# Shaping a minibinder against a bacterial DUF3263 protein

A tryptophan at the start of a helix marks the binding site on this bacterial DUF3263 domain-containing protein. Beside it runs another helix that mixes nonpolar and charged side chains.

Target sequence: MDKNKEKIYRQLMWDYNISPEEVDKLIKGEAKFAGHYDINNLFRKMLESFPWFIILQIFEIDVIQKLLTDKTINKLRMPDLRNKYKYVKNRLQEIIPTPK

Starting minibinder, 85 residues: MKKLTKEQKKKLFQKLEILILLYYIDNGHTEEEVEKLYKRNRKAIENDEELVIDKKDVKPSPYTKIILKKIKELKKLRKKFAEEN

Predicted starting complex, target first:
Amino acid sequence: MDKNKEKIYRQLMWDYNISPEEVDKLIKGEAKFAGHYDINNLFRKMLESFPWFIILQIFEIDVIQKLLTDKTINKLRMPDLRNKYKYVKNRLQEIIPTPK
Amino acid sequence: MKKLTKEQKKKLFQKLEILILLYYIDNGHTEEEVEKLYKRNRKAIENDEELVIDKKDVKPSPYTKIILKKIKELKKLRKKFAEEN
Repeated sequence: MDKNKEKIYRQLMWDYNISPEEVDKLIKGEAKFAGHYDINNLFRKMLESFPWFIILQIFEIDVIQKLLTDKTINKLRMPDLRNKYKYVKNRLQEIIPTPK
Repeated sequence: MKKLTKEQKKKLFQKLEILILLYYIDNGHTEEEVEKLYKRNRKAIENDEELVIDKKDVKPSPYTKIILKKIKELKKLRKKFAEEN
């Protein structure tokens, strides 16, 4: 795990005793949880915590497309953020068009 | 300028999409502004022309340097692809 990712994960978990290593294992799929966070709840926390350019450093674009669901977007606390990520979701579908 | 392959164009379209989302989410550009920027540069890629995107298209913000870096990377990638053909 590189030092840049370690700093990001430590900042993300400022509020819980969850280590950067636990976060890294969850993101890599090596664990099902980091503390009480599953991958979907972690992703939502990241969307609320960081700008887009940080999200792009942590997740591959195809992974973002899979995680950025209507369910996740609708759980975002801020209406403006929900609107922004609805636009993102629609744009990402143009990169990898779904059959049908 | 040398023509790009269909696969090279698809990769450039993907990078362009990601770049305009930085304008939108991180830099406060409107949907209308980013769609216009996207369409202009998508057409340039389709027509084997140079990208029409530079620092005048970027609002001053804490994220300006990151966006300018990504613009430079996109232009460098297009140049690399043209040289491979």

The binder's first helix lies across that tryptophan, W52, and the target helix running from K84 to I95. Its second helix meets target Y87 and R91, and its third meets P51 and F53.

All structures and binding effects here are computed, not measured. Each variant is compared with the parent sequence, the best design up to that point. Mutations always refer to binder residues.

## 1. I20W

Q: I20, in the first helix, only grazes target Y87 and R91. Would you keep I20W or drop it?

A: Drop it; predicted binding suffers. The variant has no reliable modelled placement on the target, perhaps because tryptophan is too bulky for this spot.

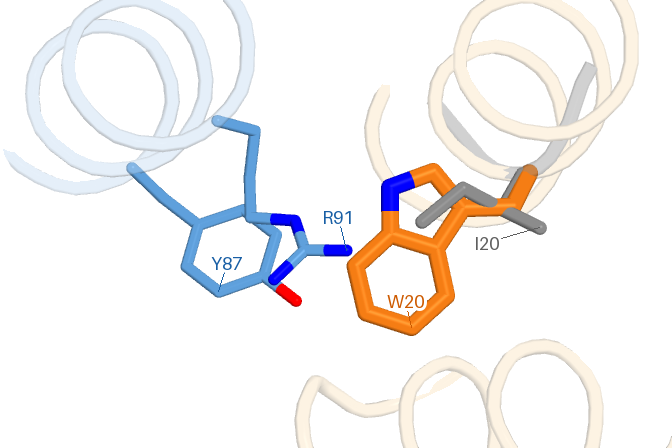
I20W beside target Y87 and R91, with the old side chain gray, the new one orange and target residues blue. Here and below, any dashes link polar atoms that lie close in one sampled model; the discussion ignores those that don't recur across predictions.

## 2. Q14I

Q: Q14, in the first helix, rests against target I95. Which way, if any, does Q14I move binding?

A: Upward: predicted binding improves, and Q14I joins the parent sequence. I14 still meets I95, probably offering it a better nonpolar partner. Binder E17 also settles against target R91 and no longer sits near the like-charged E94.

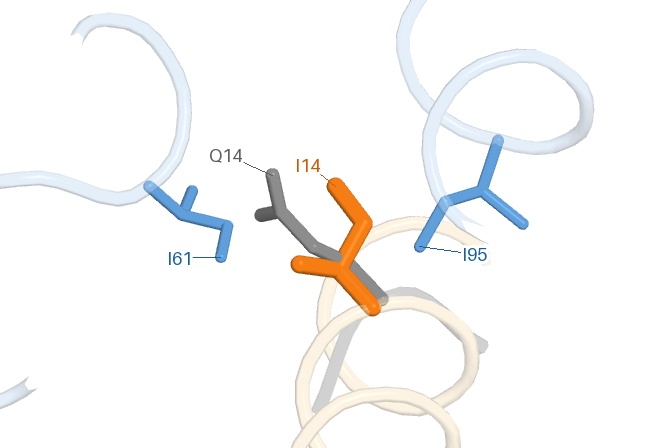
Q14I with target I61 and I95.

## 3. E17I

Q: E17, in the first helix, touches target R91 and I95 and forms a salt bridge with R91. Is E17I a help, a hindrance or neither?

A: Neither, by prediction, so E17 stays. I17 contacts R91 but gives up the salt bridge and I95. Hydrogen bonds appear from binder Y38 to target E94 and from binder I18's backbone to target W52, so gains may offset losses.

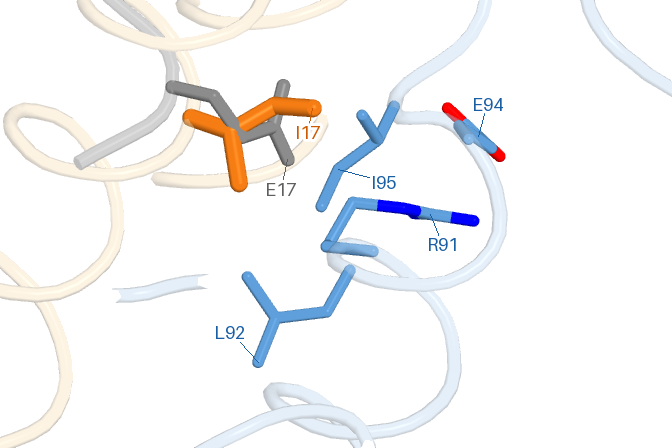
E17I with target R91, L92, E94 and I95.

## 4. I25F

Q: I25, in the first helix, sits against target W52, Y85 and V88, with a backbone hydrogen bond to K84. Is I25F worth keeping?

A: No; modelled binding weakens. F25 touches all four residues, but the hydrogen bond disappears and binder D26 loses target P51. The larger ring may push this stretch out of position.

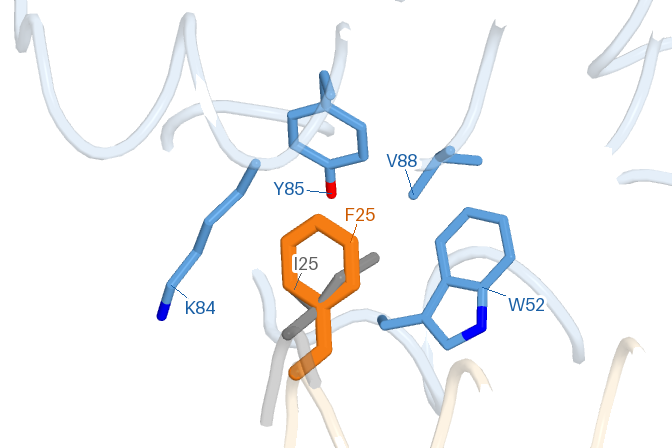
I25F among target W52, K84, Y85 and V88.

## 5. L21G

Q: L21, in the first helix, contacts target W52, Y87 and V88. In which direction, if any, does L21G shift binding?

A: Sharply upward in the prediction, and L21G is carried forward. Glycine only brushes W52 and V88, but binder F13, I14 and E17 now reach target I95, I96 and L92, respectively. Removing leucine may let the helix seat more closely, outweighing losses that include E17's salt bridge.

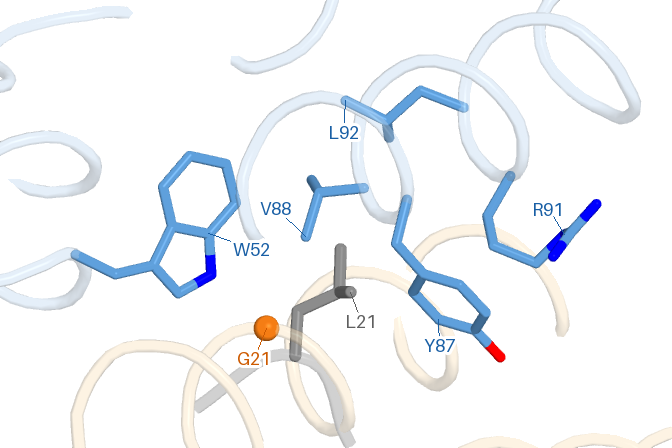
L21G facing target W52, Y87, V88, R91 and L92.

## 6. D26S

Q: D26, in the first helix, touches target P51 and W52 and hydrogen-bonds to the backbone of W52 and F53. What is your verdict on D26S?

A: A major hindrance to predicted binding, so D26 stays. No dependable bound arrangement emerges. Aspartate probably caps the exposed backbone NH groups where the target helix begins, a job that short, uncharged serine would do less well.

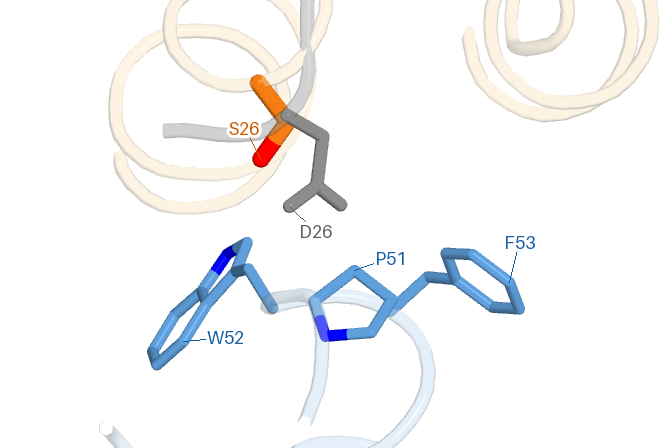
D26S laid onto the parent sequence's pose, beside target P51, W52 and F53.

## 7. E17I

Q: With G21 in place, binder E17 lies against target R91, L92 and I95. Would you keep or drop E17I in this setting?

A: Keep it; computed binding improves, and it enters the parent sequence. I17 contacts R91 and L92, while binder I25 trades target V88 for K84. Glutamate has no salt bridge left to lose here, which may explain why a nonpolar replacement now pays off.

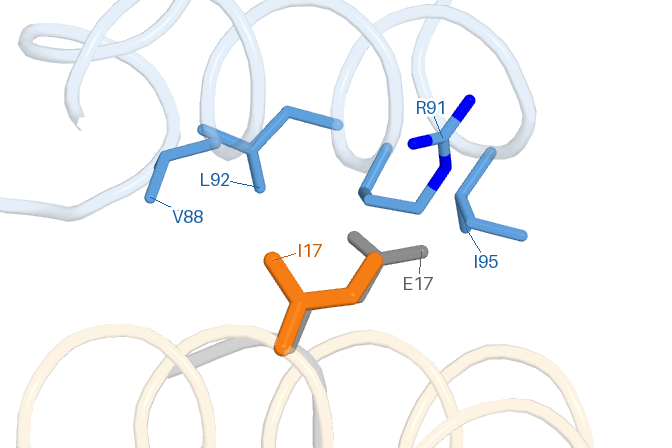
E17I with target V88, R91, L92 and I95.

## 8. D26F

Q: Binder D26 still touches target P51 and W52 and bonds to the backbone of W52 and F53. Does D26F move binding up, down or not at all?

A: Far down, as modelled, and it is set aside. F26 touches all three residues, but its ring cannot make those hydrogen bonds. Nonpolar contact seems a poor substitute for them.

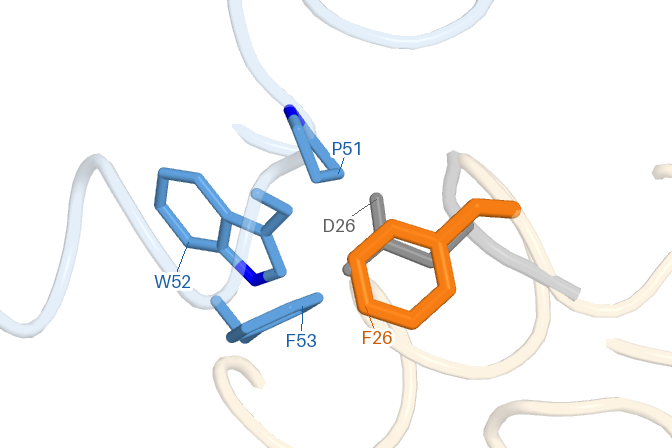
D26F against target P51, W52 and F53.

## 9. I17Q

Q: Binder I17 leans on target R91 and L92. Does I17Q help, hinder or do neither?

A: It greatly hinders predicted binding, so I17 remains. Glutamine finds no lasting contact, and binder F13 and I25 lose target I95 and K84, respectively. A polar amide probably suits L92 and the hydrocarbon stem of R91 poorly.

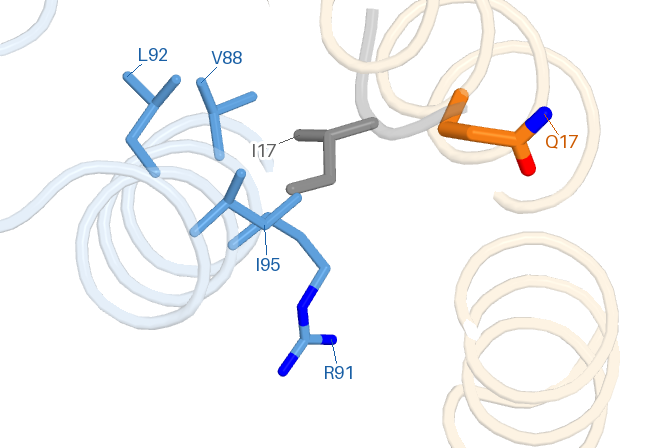
I17Q with target V88, R91, L92 and I95.

## 10. F13P

Q: F13, in the first helix, touches target I95. Should F13P be kept or dropped?

A: Either way; predicted binding hardly shifts, and the parent sequence retains F13. Proline still meets I95, although binder K10 loses that contact and binder R42 loses its salt bridge to target E94. Proline often strains helices, and the contacts don't explain why it is tolerated here.

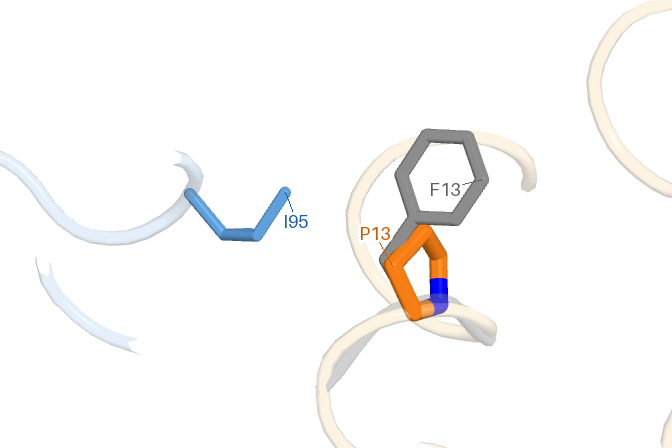
F13P next to target I95.

## 11. I66L

Q: I66, in the third helix, rests on target F53. What direction, if any, does binding take with I66L?

A: No clear change is predicted, so I66 stays. Leucine holds the F53 contact, while binder Y63 loses target P51. A nonpolar side chain of equal size appears to serve just as well.

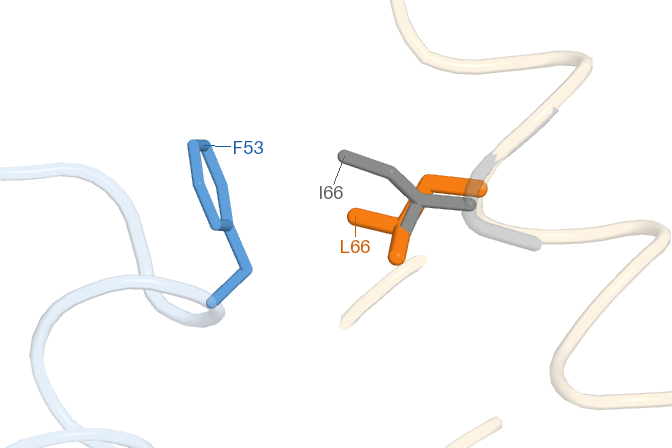
I66L next to target F53.

## 12. L22M

Q: L22, in the first helix, lies against target W52 and F53. Is L22M a help, a hindrance or neither?

A: Neither, really, in the computation, and L22 is retained. Methionine meets the same rings, though binder I20 loses target Y87. Its flexible, nonpolar chain probably fills much the same space.

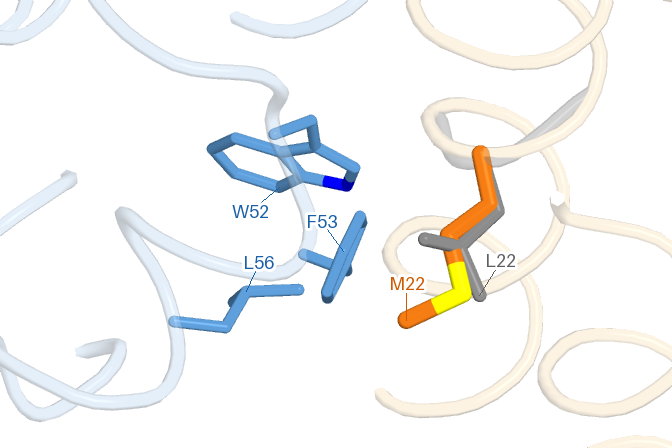
L22M with target W52, F53 and L56.

## 13. D26P

Q: Binder D26 sits against target P51 and W52, hydrogen-bonded to the W52 and F53 backbone. Would you keep D26P?

A: Drop it; predicted binding suffers badly. Proline touches only P51. Like serine and phenylalanine, it lacks the carboxylate that seems to anchor this spot, and it may also distort the binder's helix.

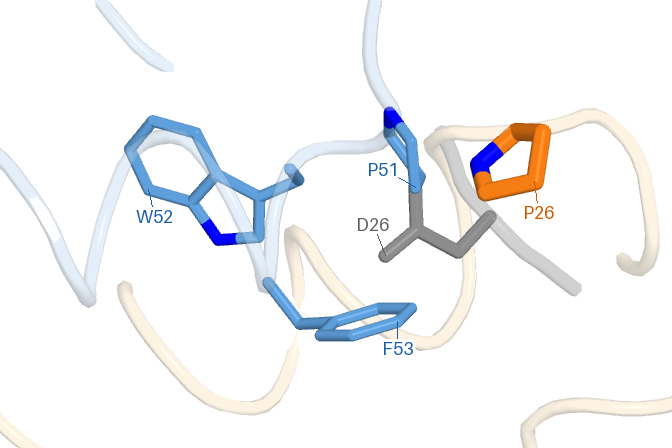
D26P beside target P51, W52 and F53.

## 14. I66M

Q: Binder I66 contacts the ring of target F53. Which way, if any, does I66M move binding?

A: Neither way, as modelled, and the parent sequence is unchanged. As with leucine, the F53 contact survives and binder Y63 loses target P51. Exact side-chain shape seems to matter little here.

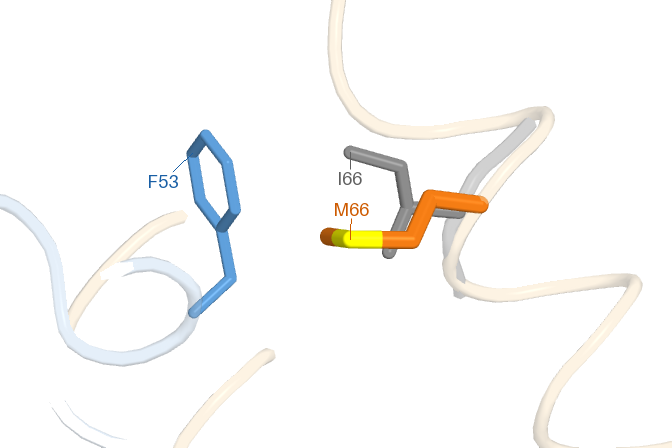
I66M against target F53.

## 15. R42Q

Q: R42, in the second helix, forms a salt bridge with target E94. What is your verdict on R42Q?

A: Neither help nor hindrance is predicted, so R42 stays. Glutamine loses the charge pairing and only skims E94. The bridge may be worth little because water competes for both charges.

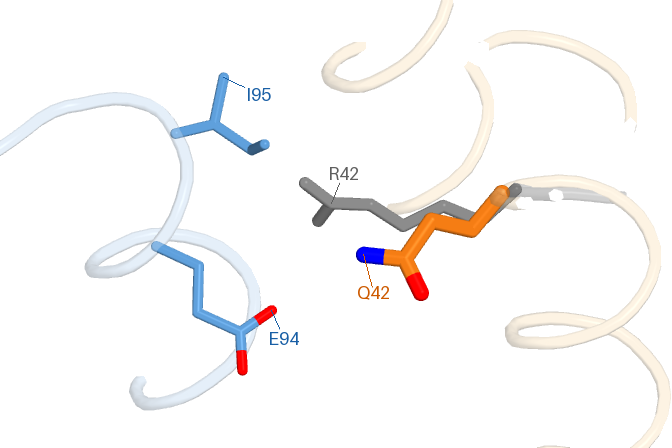
R42Q near target E94 and I95.

## 16. G21A

Q: Binder G21 makes only glancing contact with target W52 and V88. Keep G21A or drop it?

A: Either way; expected binding is about the same, and G21 remains. Alanine rests on W52, while binder E35 gains a salt bridge to target R91 and binder I20 loses target Y87. There seems to be room for a methyl group where leucine crowds the fit.

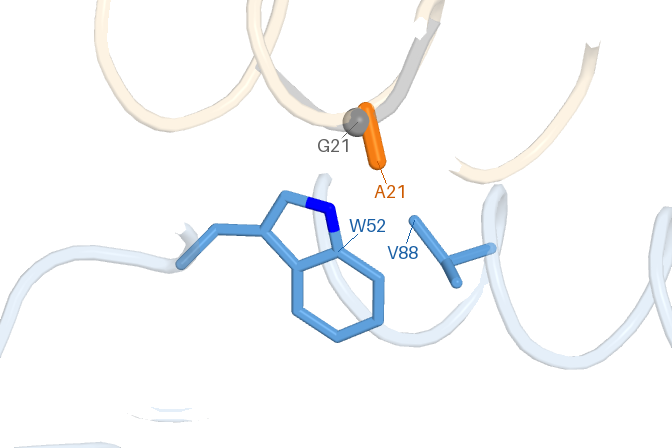
G21A facing target W52 and V88.

## 17. E31D

Q: E31, in the second helix, touches target Y87. Does E31D shift binding, and in which direction?

A: No real shift is predicted, and E31 is retained. The shorter aspartate has no consistent target contact, and binder E35 also loses Y87, suggesting that these contacts contribute little.

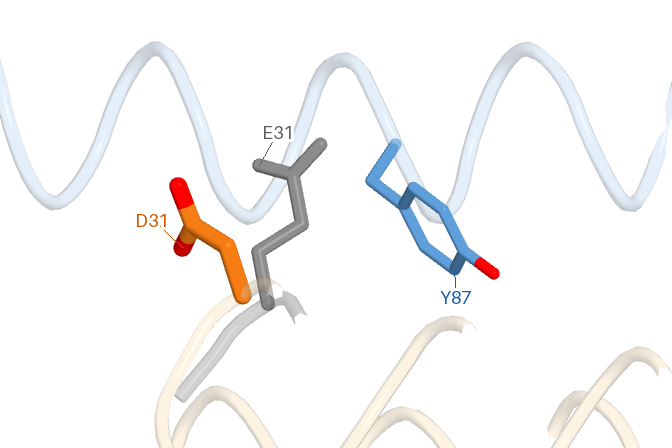
E31D near target Y87.

## The best design and what the target favors

The best design carries Q14I+E17I+L21G. It is predicted to bind far better than the starting sequence, with a confidently modelled interface.

Final sequence: MKKLTKEQKKKLFIKLIILIGLYYIDNGHTEEEVEKLYKRNRKAIENDEELVIDKKDVKPSPYTKIILKKIKELKKLRKKFAEEN

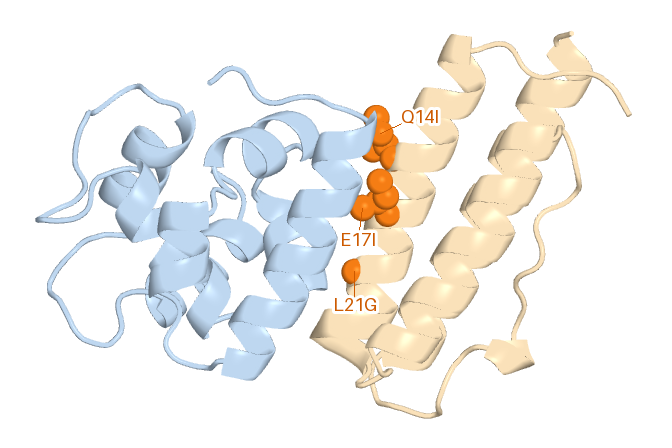
The whole final complex, with the target pale blue, the binder pale orange and the side chains changed by Q14I+E17I+L21G as orange spheres.

The predictions favor a binder whose first helix carries the interface. They call for aspartate at position 26 to hydrogen-bond to the backbone of target W52 and F53, and glycine or alanine at position 21, opposite W52 and V88. Isoleucine suits position 14, against target I61, I95 and I96. With glycine at 21, it also suits position 17, against target R91 and L92.

Binder I18, L22 and I25 complete the nonpolar surface around target W52. Similar nonpolar side chains are tolerated at positions 22 and 66, and the substitutions tried at 13, 31 and 42 make little predicted difference.

The predictions argue against replacing binder D26, putting a polar side chain at 17 in the final setting, or adding bulk where space appears tight: tryptophan at 20, leucine at 21 or phenylalanine at 25.